Varying a minibinder against an Acetobacter phosphatase-like domain

The target is the beta-lactamase hydrolase-like protein phosphatase-like domain-containing protein from Acetobacter.

Target sequence: MKYQAIAPDFAVSAQITANDIPAIKDAGFKTIICNRPDGEEAGQPTAESIGAAAREAGLTFIAIPVASGAAPSSDVKIETQEVLNTLPGPYFAYCRSGNRSAQAWALATQG

Starting binder: NNEAEGMTEEEKRERIERLFRLMARAGEPDVPFFLNKLISEEVSEEILIRYGKKYLKDNPRVRRRYMRLLREYRRQ

Predicted starting complex, target first:
């Protein structure tokens, strides 16, 4: 599985599956952020299913959906800020390609 | 600059509400992270009790763990 570190404590990725969870944990990430709304694509794992696998492995997990084709909202900005201030890092965020996750991070940390 | 702004009482209330809503969304295992955050922000016991009842009412596993841990904190 492939991810890109965009900050010392924050990485982004395309869609993952439950099978990716051990590698994410072994890389040292503590919190997974799902930025992909359910139902974007046939066969897409639900956030609930990935969240269950993450929690079973001892990671935290939270969904902050960002709709395809739109810039992340101010609500996404504020919620991402609170996650970064409340849940343990390092953070691994994903959507379809990783781009929305990077945009949400940029909005939350750079204004 | 997102870290230097002062907060009105309304902004503080909205942030506390947001922390409770995120707690409910994150789920029962993550309650300690959120409660510890609320305590570190010096949120009053009155608000901790009232907001727990209000914002966790639809998440009974989260609410039960939250109220148990809050009770333990209050005994210290």

All structures and binding effects described here are computed by a structure prediction model, and none is measured in a laboratory.

What does the replacement R25F do? In the binder's first helix, R25 rests against target I62 and forms a salt bridge with target E79.

Prediction: The variant scores far below the starting design, and the model cannot place it reliably. Phenylalanine has no charge to pair with E79, which is the likely problem.

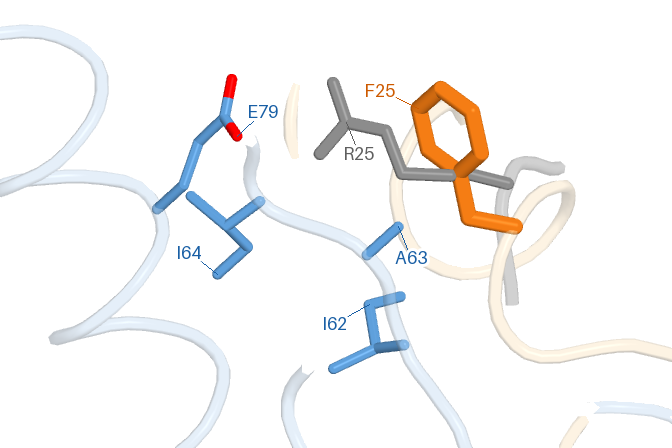
R25F beside target I62, A63, I64 and E79, with the old side chain gray, the new one orange and target residues blue. Throughout, dashed lines are the polar contacts of just the one model drawn; the discussion ignores those that don't recur across predictions.

What about E41L, at a position in the binder's second helix with no lasting target contact?

Prediction: The predicted effect is positive, and this becomes the running best. L41 makes no steady contact either, although binder K37 gains a hydrogen bond to target N85. Any benefit seems indirect.

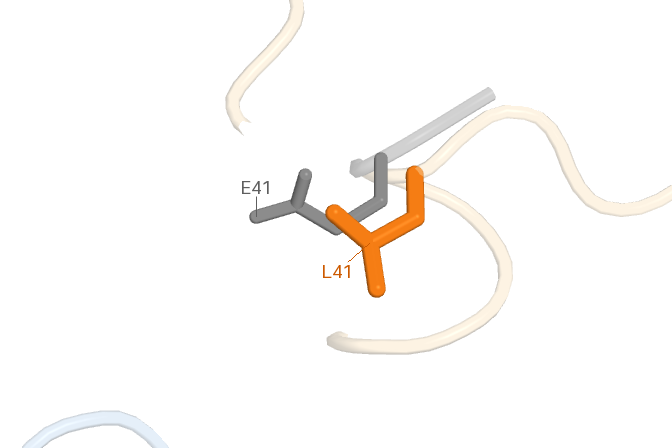
E41L, with no target residue near enough to show.

How does R25D+F34G fare? Binder R25 now hydrogen-bonds to the backbone of target A63 and pairs with E79, while binder F34 lies against target T86 and L87.

Prediction: It scores far below the running best, with no dependable binding pose. Aspartate may repel E79, and glycine removes a hydrophobic side chain, but this step cannot separate their effects.

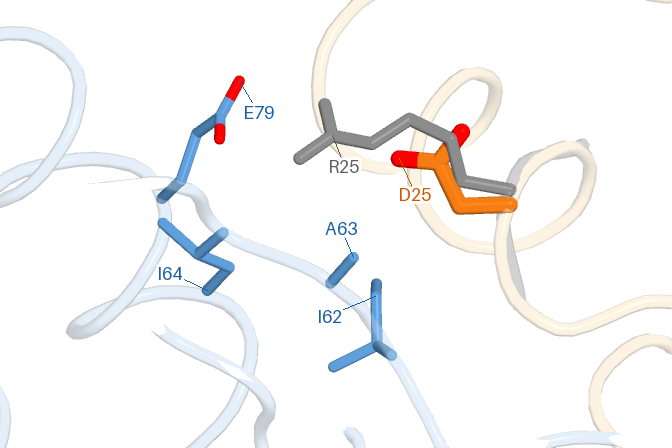
R25D overlaid on the earlier design's pose, near target I62, A63 and E79.

What happens with D30Y, where the binder's second-helix aspartate sits against target T60 and L87?

Prediction: The effect is strongly negative. No convincing complex emerges, perhaps because a bulky, neutral ring suits this site less than a small acid does.

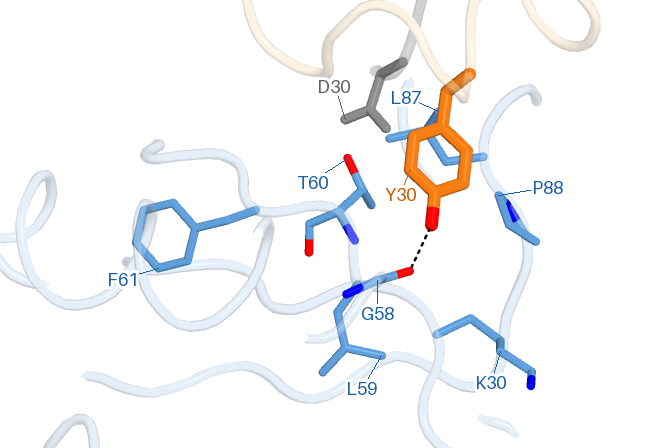
D30Y among target residues including T60, F61 and L87.

How does the binder respond to I49R, in its third helix, where isoleucine has no consistent contact with the target?

Prediction: The result is essentially unchanged, and I49 stays. Arginine finds no steady partner either, which probably explains the indifference.

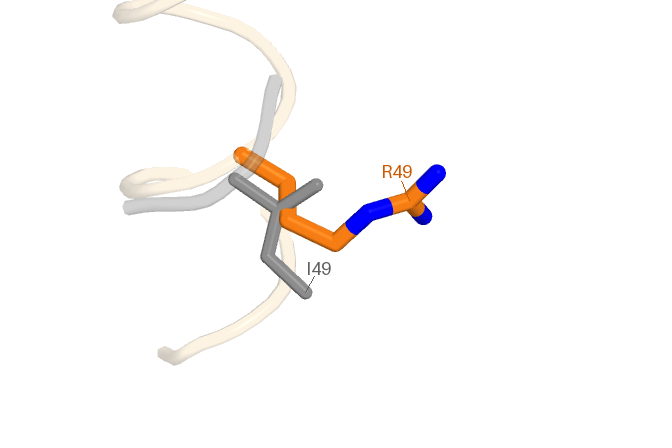
I49R, with no target residue within drawing range.

What comes of A26G+E28P? Binder A26, in a loop, hydrogen-bonds through its backbone to target R55. Binder E28, at the start of the second helix, makes no regular contact.

Prediction: The pair scores above the running best, and both replacements carry forward. G26 only grazes target F61 and I62, while P28 leans on R55. Binder D30 gains a hydrogen bond to the F61 backbone, though binder R61 comes near the similarly charged R55. A flexible glycine and a rigid proline may reshape the turn, but neither can be credited alone.

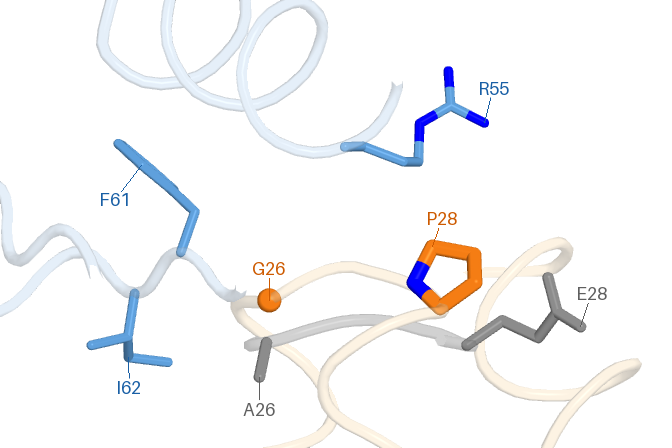
A26G+E28P next to target R55, F61 and I62.

How does D30Y behave beside this altered loop? Binder D30 now touches target T60 and hydrogen-bonds to the F61 backbone.

Prediction: It lands far below the running best. Tyrosine contacts target R55, T60 and F61, and hydrogen-bonds to R55 and the backbones of L59 and F61. However, binder R18 loses its packing against target E82, and binder P28 leaves R55. Accommodating the ring may disturb the wider fit.

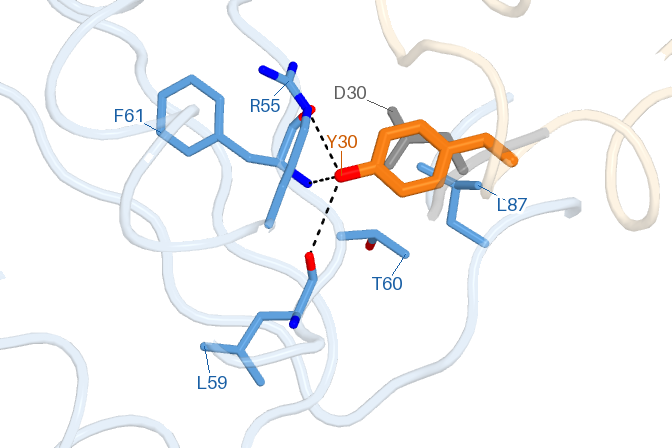
D30Y with target R55, L59, T60, F61 and L87.

What does F33M change? The binder's F33, in the second helix, spans target T60, T86, L87 and P88.

Prediction: The predicted effect is large and negative. Methionine keeps only L87 and P88, and binder D30 loses its hydrogen bond to the target backbone. A flexible chain probably covers this patch less well than a broad ring.

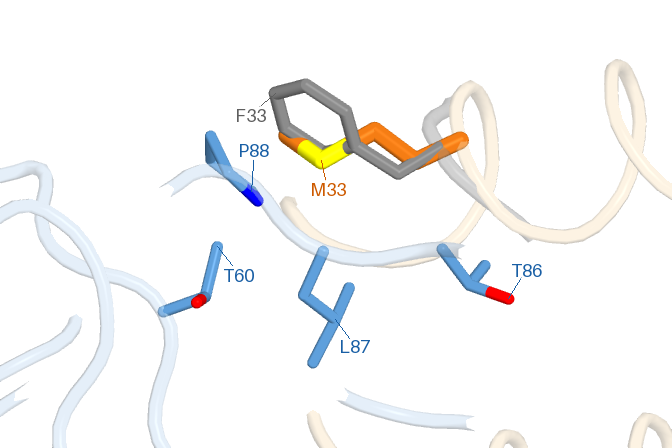
F33M facing target T60, T86, L87 and P88.

And L19F+F33H? This step alters the same ring along with binder L19, which touches target E82 from the first helix.

Prediction: The variant falls far below the running best and has no trustworthy pose. Histidine may be too polar for the patch, or phenylalanine too large at position 19.

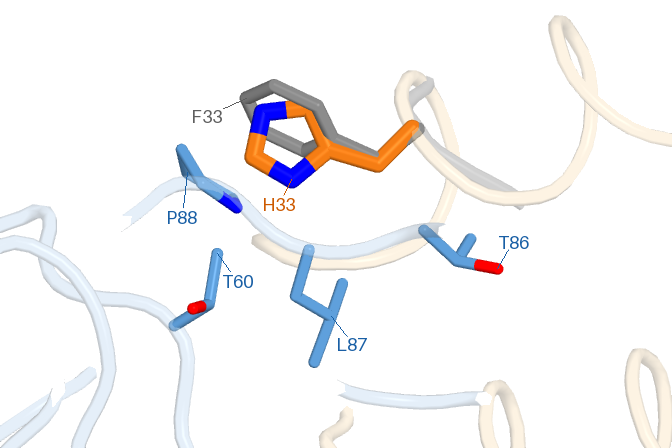
F33H superimposed on the earlier design's pose, by target T60, T86, L87 and P88.

Where does R15S+D30I rank? Binder R15, in the first helix, lies against target E82 and forms a salt bridge with it. Binder D30 meets target T60 and the F61 backbone.

Prediction: It scores below the running best. Serine has no stable contact, and isoleucine touches target T60 and L87 without the hydrogen bond. Binder K37 also loses its bond to the target N85 backbone. Lost polar contacts at either site could be responsible.

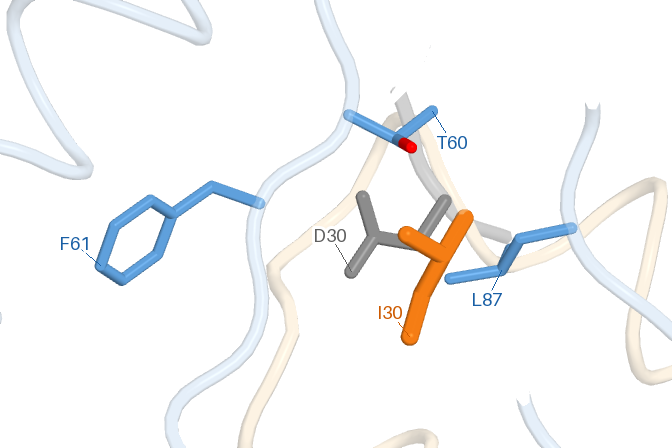
D30I alongside target T60, F61 and L87.

What if R15N alone replaces the binder arginine paired with target E82?

Prediction: The effect is negative. Asparagine scarcely reaches E82, binder R18 loses its packing and salt bridge there, and binder K37 lets go of the target N85 backbone. Length and positive charge both appear useful at position 15.

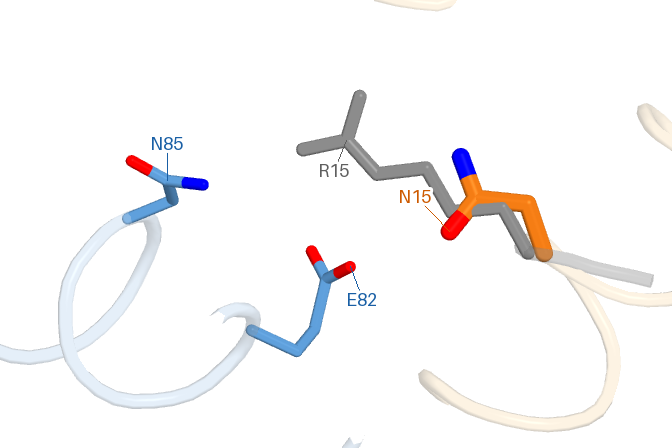
R15N near target E82 and N85.

How does F33I compare, putting a branched side chain where the binder's ring covers target T60, T86, L87 and P88?

Prediction: It scores far below the running best. Isoleucine reaches only T86 and L87. Binder D30 gains a salt bridge to target R55 but loses its bond to F61. As with methionine, hydrophobicity seems insufficient without the ring's shape.

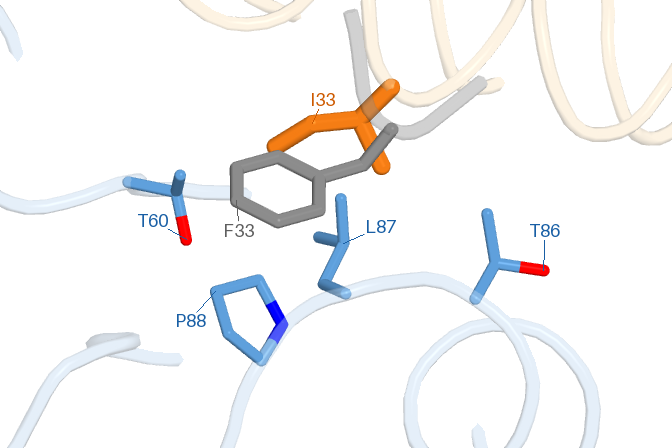
F33I against target T60, T86, L87 and P88.

What follows from R25L+G27M? Binder R25 engages target E79 and the A63 backbone, while G27 in the binder's loop just brushes target F61.

Prediction: The predicted effect is sharply negative, and the binder's placement becomes uncertain. Leucine cannot make arginine's polar contacts, which fits the other R25 results, though methionine may also strain the loop.

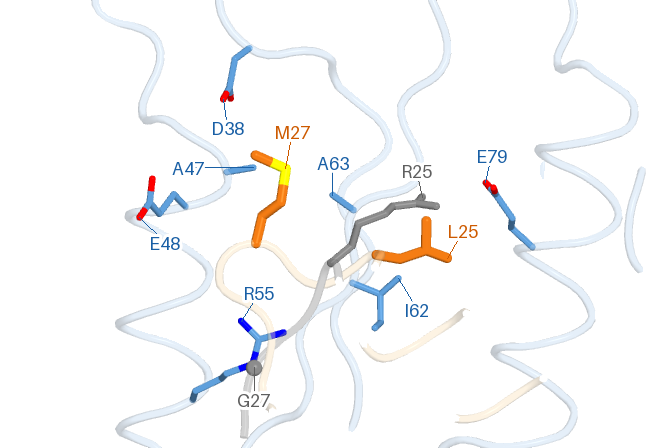
R25L+G27M amid target residues including R55, I62, A63 and E79.

What does R15Y do in place of the binder arginine that bridges to target E82?

Prediction: This one comes in far below the running best. Tyrosine still touches E82 but forms no salt bridge, and binder L19 loses its contact there. Added bulk on top of lost charge may explain why it fares worse than asparagine.

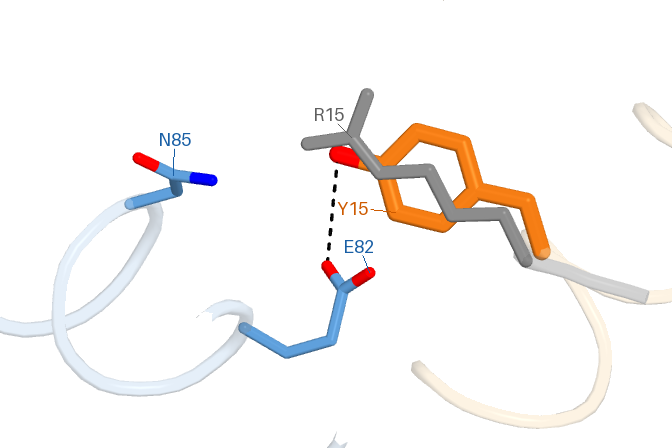
R15Y beside target E82 and N85.

How about R18V, one helical turn along? Binder R18 rests on target I78 and E82 and has its own salt bridge to E82.

Prediction: The effect is roughly neutral, so R18 stays. Valine nestles against target I78, E79 and E82, and binder L19 picks up target T86. This packing may offset the loss of the salt bridge and of contacts made by binder L22, P28 and D30.

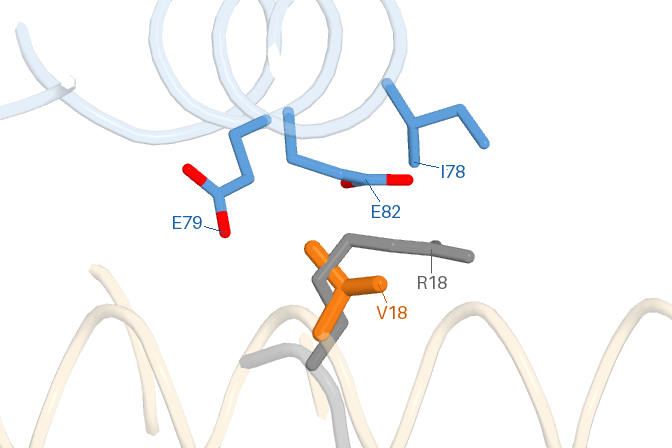
R18V with target I78, E79 and E82.

What is the effect of E3Y+R15E? Binder E3, in a loop, lightly touches target N85, and binder R15 pairs with target E82.

Prediction: It is strongly negative, with no reliably modelled complex. Repulsion between E15 and E82 is a plausible cause, though a contribution from Y3 cannot be excluded.

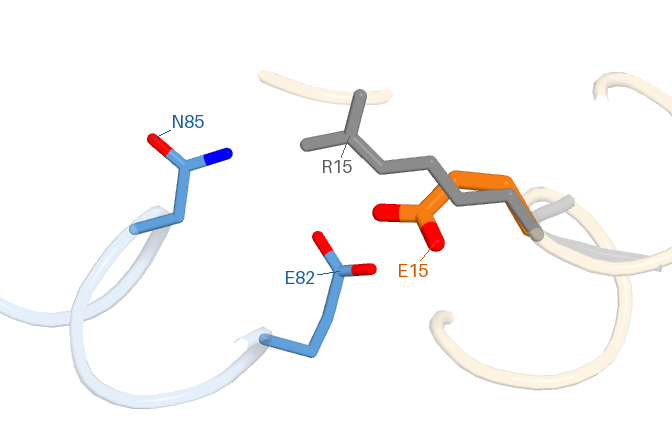
R15E placed on the earlier design's pose, near target E82 and N85.

What does D30E do, lengthening the binder acid that touches target T60 and hydrogen-bonds to the F61 backbone?

Prediction: It scores above the running best and is kept. Glutamate preserves both contacts, adds packing against target R55 and L87, and forms a salt bridge with R55. Binder P28 no longer touches R55, and binder R61 no longer holds a like charge near it. The extra carbon probably lets one acid reach both R55 and the backbone.

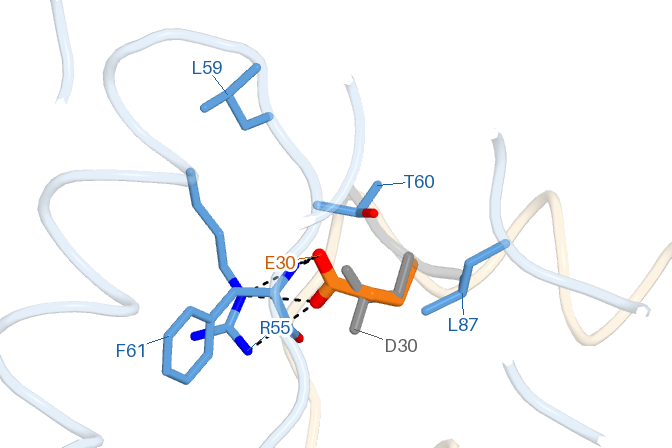
D30E among target R55, L59, T60, F61 and L87.

The best design overall carries A26G+E28P+D30E+E41L. It scores far above the start, and its interface is predicted with confidence.

Final binder: NNEAEGMTEEEKRERIERLFRLMARGGPPEVPFFLNKLISLEVSEEILIRYGKKYLKDNPRVRRRYMRLLREYRRQ

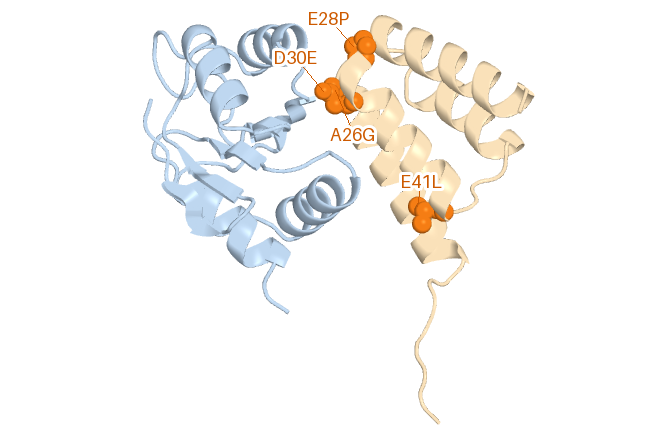
The whole final complex, with the target pale blue, the binder pale orange and side chains that differ from the start as orange spheres.

On the binder's first helix, the predictions favor arginines at 15 and 25, facing target E82 and E79. Binder L19 and L22 pack between them, and position 18 accepts either arginine or valine. On the second helix, they favor glutamate at 30, reaching target R55 and the F61 backbone, and phenylalanine at 33, covering target T60, T86, L87 and P88. Binder F34 and K37 extend the interface along target N85 to L87, though neither is varied alone. The binder's G26 and P28 are favored as a pair, as is L41 outside the direct contacts.

The predictions argue against giving up the positive charge at binder position 15 or 25, putting tyrosine at 30, or trading the ring at 33 for a smaller hydrophobic side chain.